# Interface mutations in a minibinder against an Amycolatopsis PadR-family protein

Target, a transcription regulator PadR N-terminal domain-containing protein: MEISQLLKGVLDLAVLAVLREDDGYGYDVLRRLRQAGLDEVGDASVYGTLRRLYKGGLLTSYVVPSEEGPHRKYYSMNELGRRRLAESGNTWRTFAKTMDNLLGEAS

Starting minibinder, 87 residues: MELEEVFMKKLEEFFEEFVEDPLYDFNDEIYREAKELFEELKEELKEFLFENGGELSEEAIREYLEELKQDFRFFVEELEERAREAQ

Computed backbone of the complex, before any changes:
């Protein structure tokens, strides 16, 4: 099973976790996800996720002018997004612990 | 022509104009990513129109469409910027 298949179920959580640390625009979020070890995450998947979270009311956005390039649309996690991250993070931790137990990991 | 069909066609025309613009150097990977997001945006617009069909003014639909187009532009511009940095 490829890690990209596992990501399909948790990409919202991963994007929210990145935005908890700092606001970000799409490529910035993608880069931070890859730096965290999610190398197989796709560009369109990240942008689609950001848009879905934004339209779902979990993010706000703002545009930052650039002196030498295109303007950038930054996303910021709002209070509803922070609650969703906390709830989904707890669900993930429970699921991960269950899977570790089933797989019989030694310590 | 129904309102949904009109706005879906406007979105399709936007994509066609964008990917055929000679100012953009679309390699296969950039095109694939752009097409993938575009298909998601089409489904989003369909869902928006379906859920809000007879309740939305034409102006509200236009504003929503312009937001989709603007987000798509941000996406492609960032893809191209990344591609240049990877050289």
């Amino acid at each position: 099973m490829e890690i990209s298949q596992l990501l399909k179920g948790v990409l919202d959580l991963a994007v929210l976790a990145v935005l908890r640390e700092d606001d970000g625009y799409g490529y910035d979020v993608l880069r931070r996800l890859r730096q965290a070890g999610l190398d197989e995450v796709g560009d369109a998947s990240v942008y689609g996720t950001l848009r879905r979270l934004y339209k779902g009311g979990l993010l706000t956005s703002y545009v930052v002018p650039s002196e030498e390039g295109p303007h950038r649309k930054y996303y910021s996690m709002n209070e509803l997004g922070r609650r969703r991250l906390a709830e989904s993070g707890n669900t993930w931790r429970t699921f991960a612990k269950t899977m570790d137990n089933l797989l019989g990991e030694a310590s | 022509m129904e309102l949904e069909e009109v706005f879906m066609k406007k979105l399709e025309e936007f994509f066609e104009e964008f990917v055929e613009d000679p100012l953009y150097d679309f390699n296969d990977e950039i095109y694939r990513e752009a097409k993938e997001l575009f298909e998601e945006l089409k489904e989003e617009l369909k869902e928006f129109l379906f859920e809000n069909g007879g309740e939305l003014s034409e102006e509200a639909i236009r504003e929503y469409l312009e937001e989709l187009k603007q987000d798509f532009r941000f996406f492609v511009e960032e893809l191209e910027e990344r591609a240049r940095e990877a050289q």

The target site comprised a helical face (D43, A44, Y47, R51, K55), nearby Y25 and Y27, and a loop and strand running through P70, H71, R72 and K73. The binder met it with helices 2 and 3. All structures and changes in binding described here were computational predictions, not experimental observations. Each mutant was built on and compared with the running best, initially the starting design.

## Around the target's basic residues

In L68E/E81D/E85V, the original L68 had rested against target R51, E81 had paired with target R72, and E85 had no steady partner. The mutant was expected to reduce affinity. Binder E68 formed a salt bridge with R51, D81 kept its bridge and touched target P70, and V85 stayed free. Binder E67 lost its bridge to R51, so the added charge may merely have competed with it.

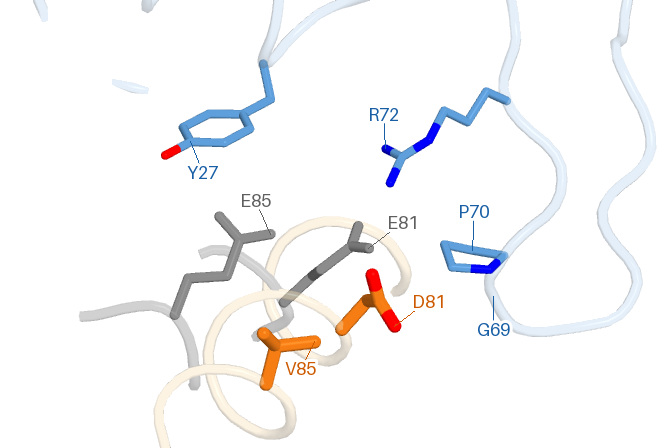
E81D/E85V near target Y27, P70 and R72, with old side chains gray, new ones orange and target residues blue. Each close-up shows one of several predicted models, with close polar atoms joined by dashes; the text goes by what most predictions agree on, which may be fewer bonds.

E33N/E44D replaced one glutamate beside target D43 and A44 and another that packed and paired with target R51. Predicted affinity was essentially unchanged. N33 removed a like-charge pairing with D43 but lost a backbone hydrogen bond to A44, while D44 bridged target R51 and K55. Gains and losses plausibly cancelled.

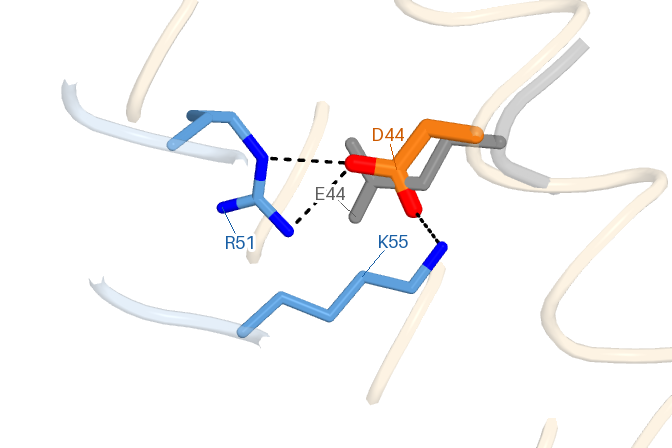
E44D with target R51 and K55.

E44W altered the same partner of target R51 on its own. A large reduction in affinity was expected. The tryptophan lay against target G48 and R51 without a salt bridge, suggesting that bulk could not substitute for negative charge here.

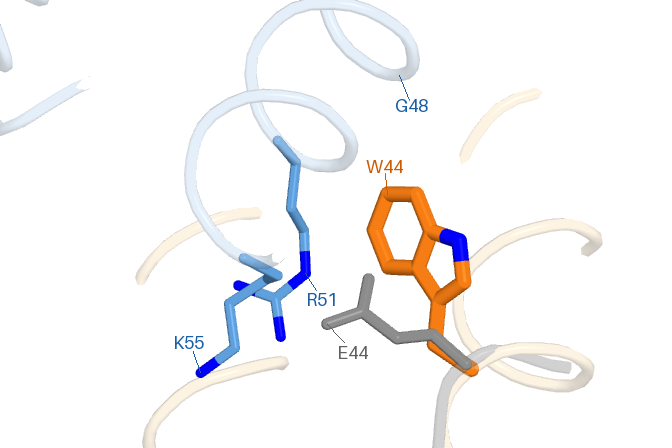
E44W with target G48, R51 and K55.

## Helix 3 and the target's tyrosines

E85Y changed a residue near the binder's C-terminus that lacked a steady target contact. It was expected to leave affinity about the same. The tyrosine found no lasting partner either, which probably explained the indifference.

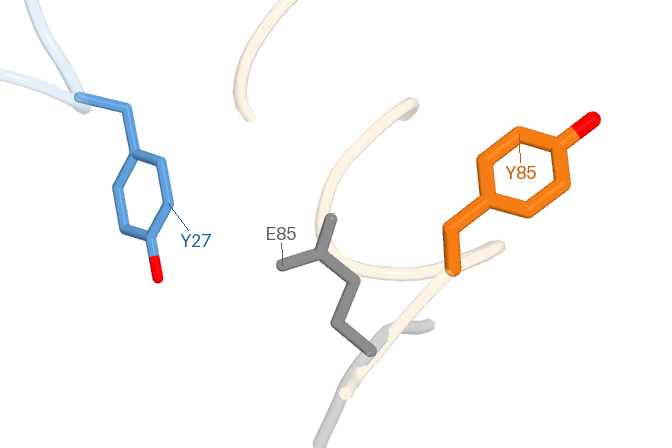
E85Y with target Y27.

F74M/F75L replaced two rings, F74 against target H71 and K73, and F75 against target D43, A44 and Y47. The pair was expected to reduce affinity greatly. The binder could no longer be placed reliably, so new contacts were unknown; one or both rings may have helped seat helix 3.

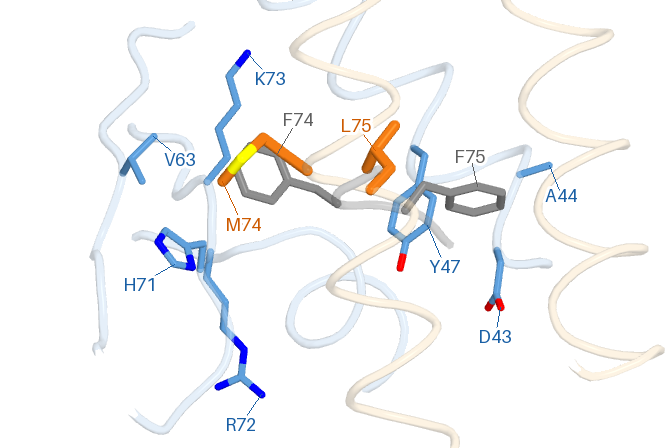
F74M/F75L with target D43, A44, Y47, H71 and K73.

Before L68M/R82K, L68 touched target R51, while R82 lay on target Y27 and paired with target D43. This mutant was expected to enhance affinity and became the running best. Both new residues kept those contacts, although K82 approached the like-charged target R34. Binder E81 and E85 gained packing on Y27, hinting at a subtle resettling attributable to neither mutation alone.

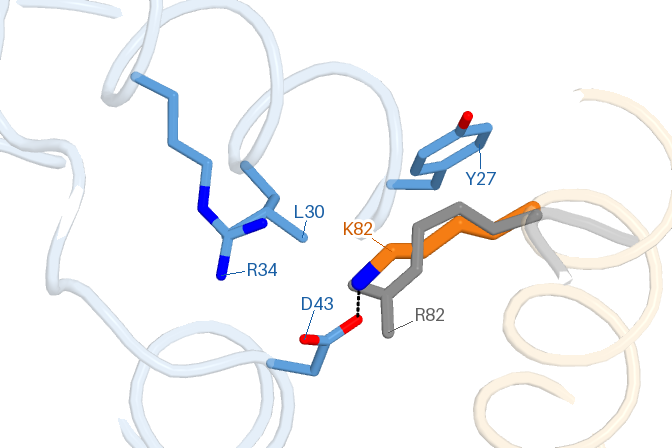
R82K with target Y27, L30, R34 and D43.

E78I/K82Y removed that lysine along with E78, which had nestled among target Y25, Y27 and Y47, hydrogen-bonding to Y47 and the target backbone at G26 and Y27. Affinity was expected to fall sharply. No dependable binding geometry emerged, possibly because the new side chains could preserve neither those hydrogen bonds nor the bridge to target D43.

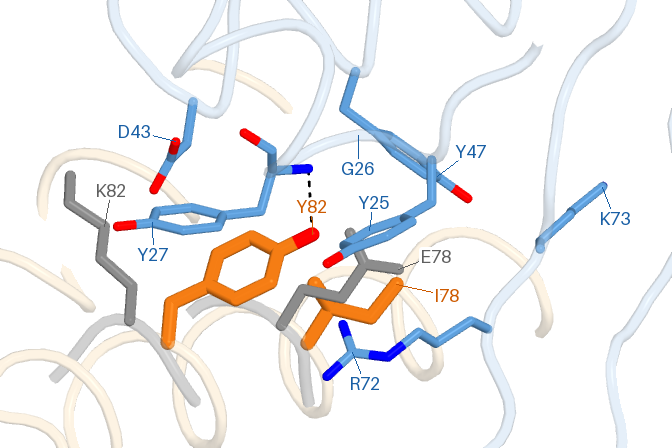
E78I/K82Y with target Y25, G26, Y27, D43 and Y47.

## The target's helical face and P70 loop

L37Y changed a helix 2 leucine that touched target Y47. The mutation was expected to enhance affinity and was carried forward. Y37 covered target A44 as well as Y47, and this broader packing apparently outweighed the loss of binder E33's hydrogen bond to A44.

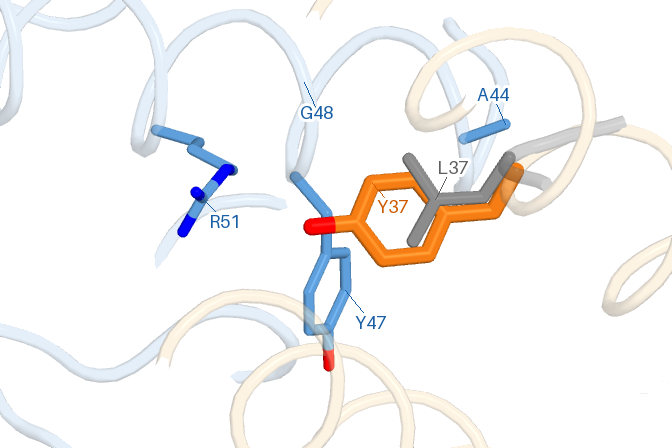
L37Y with target A44, Y47, G48 and R51.

Y37T/E81W exchanged that tyrosine and the glutamate paired with target R72. Reduced affinity was predicted. T37 reached only target Y47, W81 leaned on target P70 without a salt bridge, and binder E78 lost its hold on Y47. Thinner coverage of the helical face may have contributed.

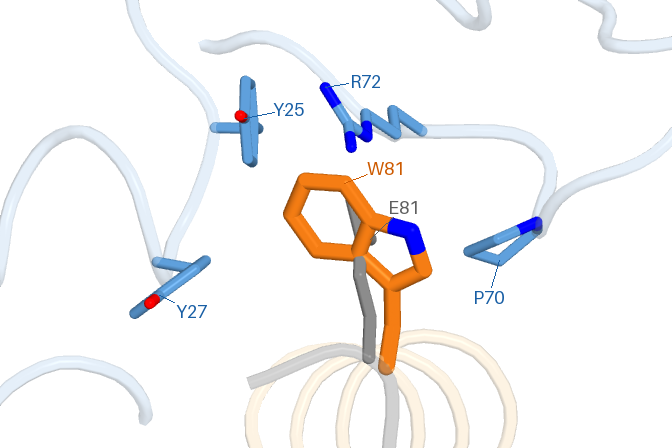
E81W with target Y25, Y27, P70 and R72.

E81Y/K82R again changed the partner of target R72, and restored arginine beside target Y27 and D43. Expected to enhance affinity, it became the running best. Y81 packed against target G69 and P70, R82 kept the D43 bridge without crowding target R34, and binder E78 traded hydrogen bonds for a bridge to R72. Loop packing, eased repulsion or both could have been responsible.

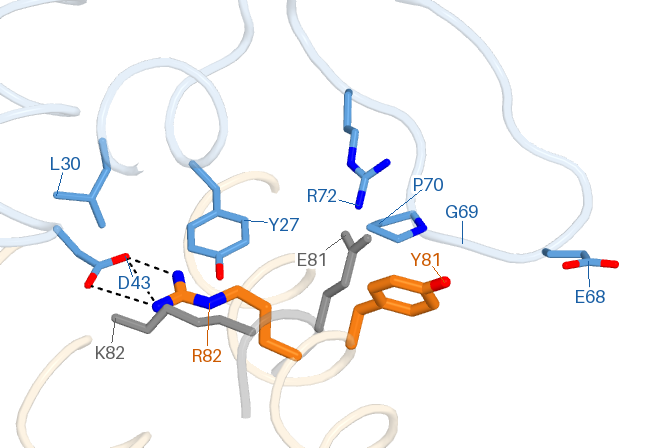
E81Y/K82R with target Y27, D43, G69, P70 and R72.

In E40I/F74I/E78M, E40 had touched target A44, F74 had spanned target V63, H71 and K73, and E78 had engaged target Y27 and R72. Little change in affinity was expected, and the mutations were not retained. I40 stayed on A44 and I74 held only K73, whereas M78 spread across target Y25, Y27, P70 and R72, perhaps compensating.

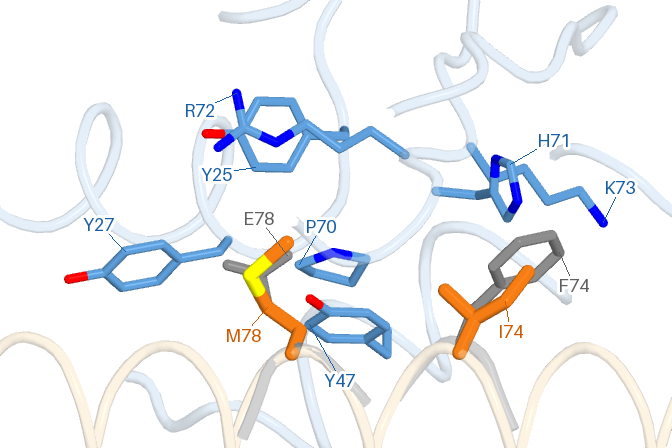
F74I/E78M with target Y25, Y27, P70, R72 and K73.

E77I/E78Q neutralized two glutamates, one grazing target P70 and the other contacting target Y27 and R72. The combination was expected to reduce affinity substantially. I77 packed on P70, while Q78 hydrogen-bonded to the backbone of target H71. Glutamine offered neither glutamate's salt bridge nor methionine's broad packing, a possible cause that could not be separated from E77I.

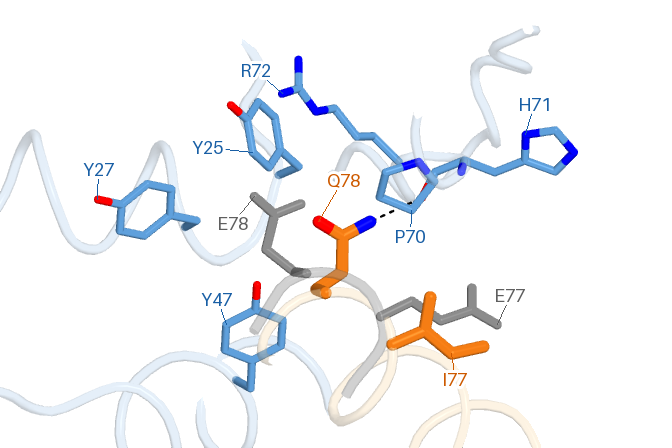
E77I/E78Q with target Y27, P70, H71 and R72.

E40I/E44D/Y64E altered residues lying against target A44, R51 and K55, respectively. Enhanced affinity was predicted, and all three mutations entered the running best. I40 remained on A44, D44 kept the bridge to R51, and E64 bridged both R51 and K55. Binder L41 and D71 also packed onto R51. Better charge matching was a plausible explanation, though no mutation was isolated.

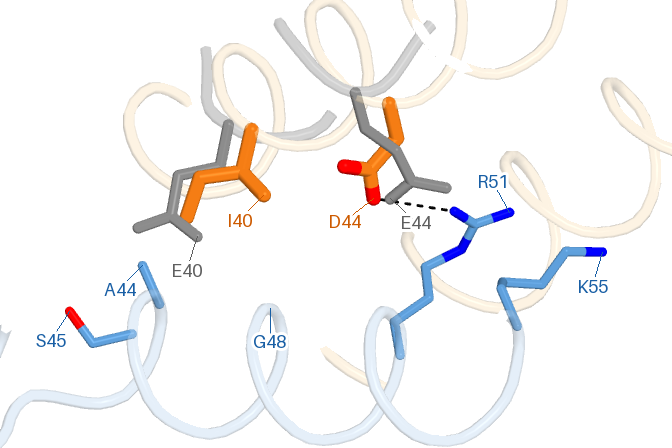
E40I/E44D with target A44, S45, G48, R51 and K55.

## The middle of helix 3

F75K put lysine in place of the ring against target D43, A44 and Y47. It was expected to reduce affinity. K75 paired with D43 and touched Y47, but both it and binder Y37 lost A44. The salt bridge apparently did not repay the lost nonpolar packing.

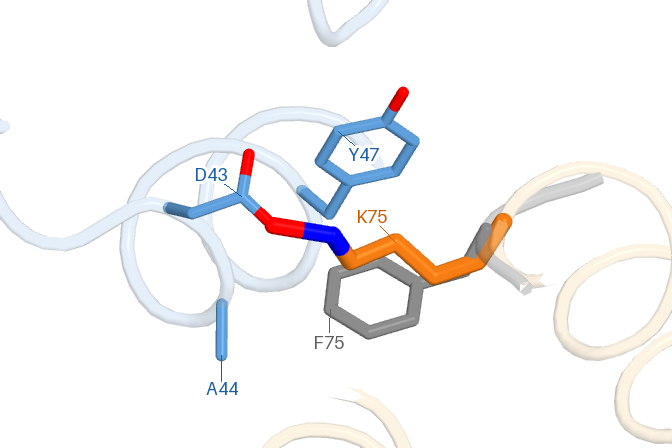
F75K with target D43, A44 and Y47.

E64D/F75W shortened the glutamate bridging target R51 and K55 and enlarged the same ring. A steep drop in affinity was expected. D64 retained both bridges, and W75 hydrogen-bonded to target D43 and touched target Y47 but left target A44. Binder L41 and D71 no longer packed on R51, suggesting a disturbed fit.

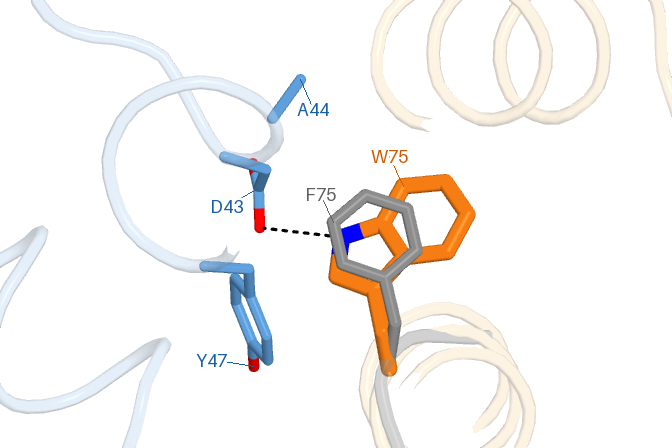
F75W with target D43, A44 and Y47.

F75I/E78Q/R82H replaced that ring and the two residues that flanked target Y27 while bridging target R72 and D43. Together, the mutations were expected to reduce affinity greatly. I75 touched only target Y47, Q78 bonded to the target H71 backbone, and H82 kept only Y27. Losing both bridges probably compounded the diminished packing.

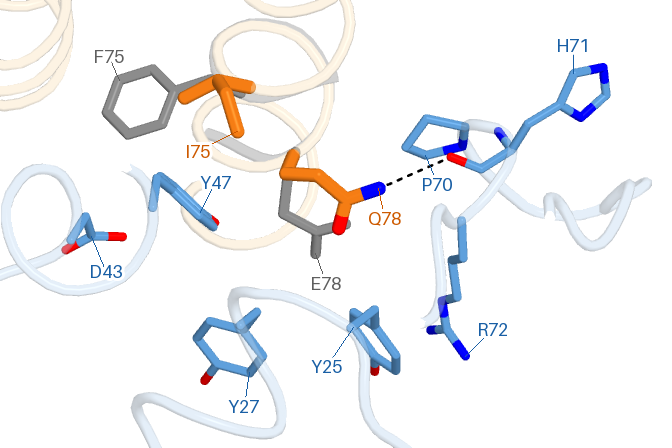
F75I/E78Q with target Y27, D43, Y47, H71 and R72.

Before E64N/F74V, E64 paired with target R51 and K55, and F74 covered target V63, H71, R72 and K73. Affinity was expected to decline. N64 only brushed its former partners and V74 made no lasting contact, so either loss could have mattered.

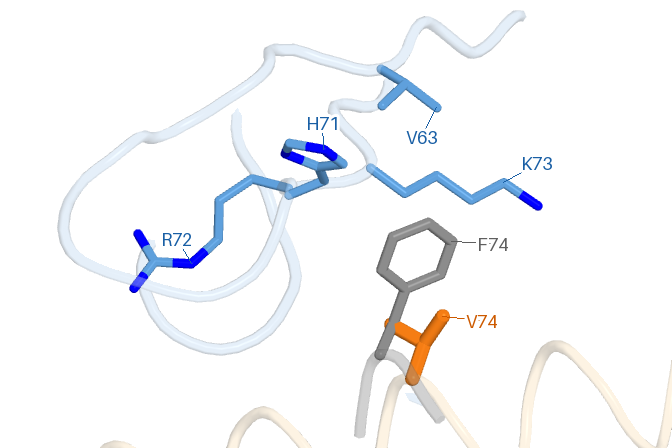
F74V with target V63, H71, R72 and K73.

E64Y/M68L/F75Q reverted two neighbors of target R51 and replaced the ring on target D43, A44 and Y47. This mutant was expected to reduce affinity. Y64 made hydrogen bonds instead of salt bridges to target R51 and K55, L68 stayed on R51, and Q75 bonded to D43 and touched Y47 but missed A44. Weaker charge pairing and reduced packing were both plausible causes.

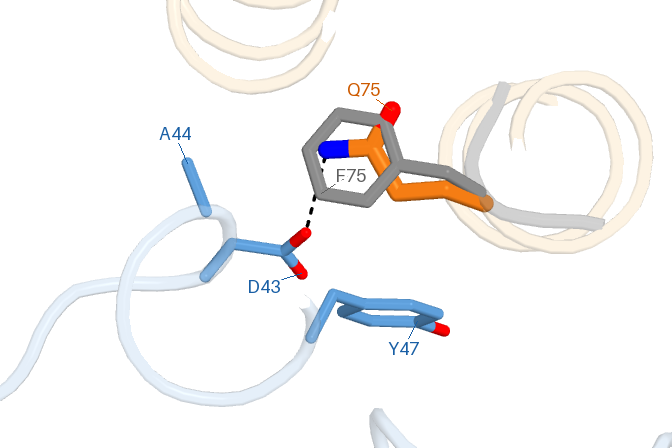
F75Q with target D43, A44 and Y47.

## The whole interface

The best design carried L37Y/E40I/E44D/Y64E/L68M/E81Y, which together were expected to enhance affinity greatly over the start.

Final sequence: MELEEVFMKKLEEFFEEFVEDPLYDFNDEIYREAKEYFEILKEDLKEFLFENGGELSEEAIREELEEMKQDFRFFVEELEYRAREAQ

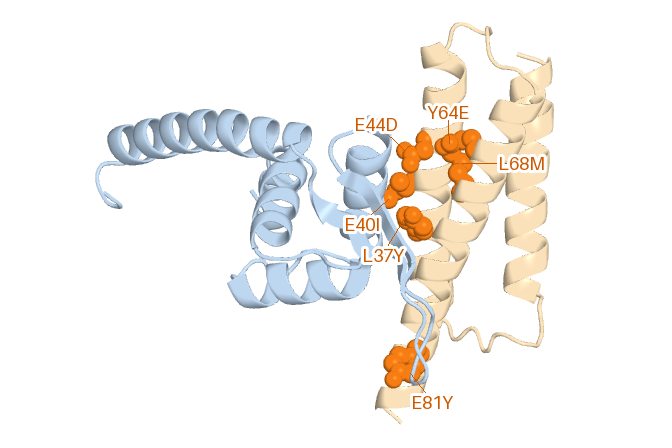
The final complex, with the target pale blue, the binder pale orange and side chains differing from the start as orange spheres.

The predictions favored aromatic packing on target A44 and Y47, supplied by binder Y37 and F75; every replacement of F75 occurred in a mutant with lower predicted affinity. Around target R51 and K55, they favored acidic binder residues at 44 and 64, alongside the unvaried E67 and D71 and a nonpolar residue at 68. Along the target's loop and strand, the best design used F74, E78 and Y81, with a positive residue at 82 facing target D43, although I74 and M78 were tolerated together with I40.

The predictions argued against tryptophan at binder position 44 and against trading F75's packing for a polar contact. Less certainly, because these mutations came only in combinations, they also disfavored small side chains at 37 or 74, glutamine or isoleucine at 78, and loss of the positive charge at 82.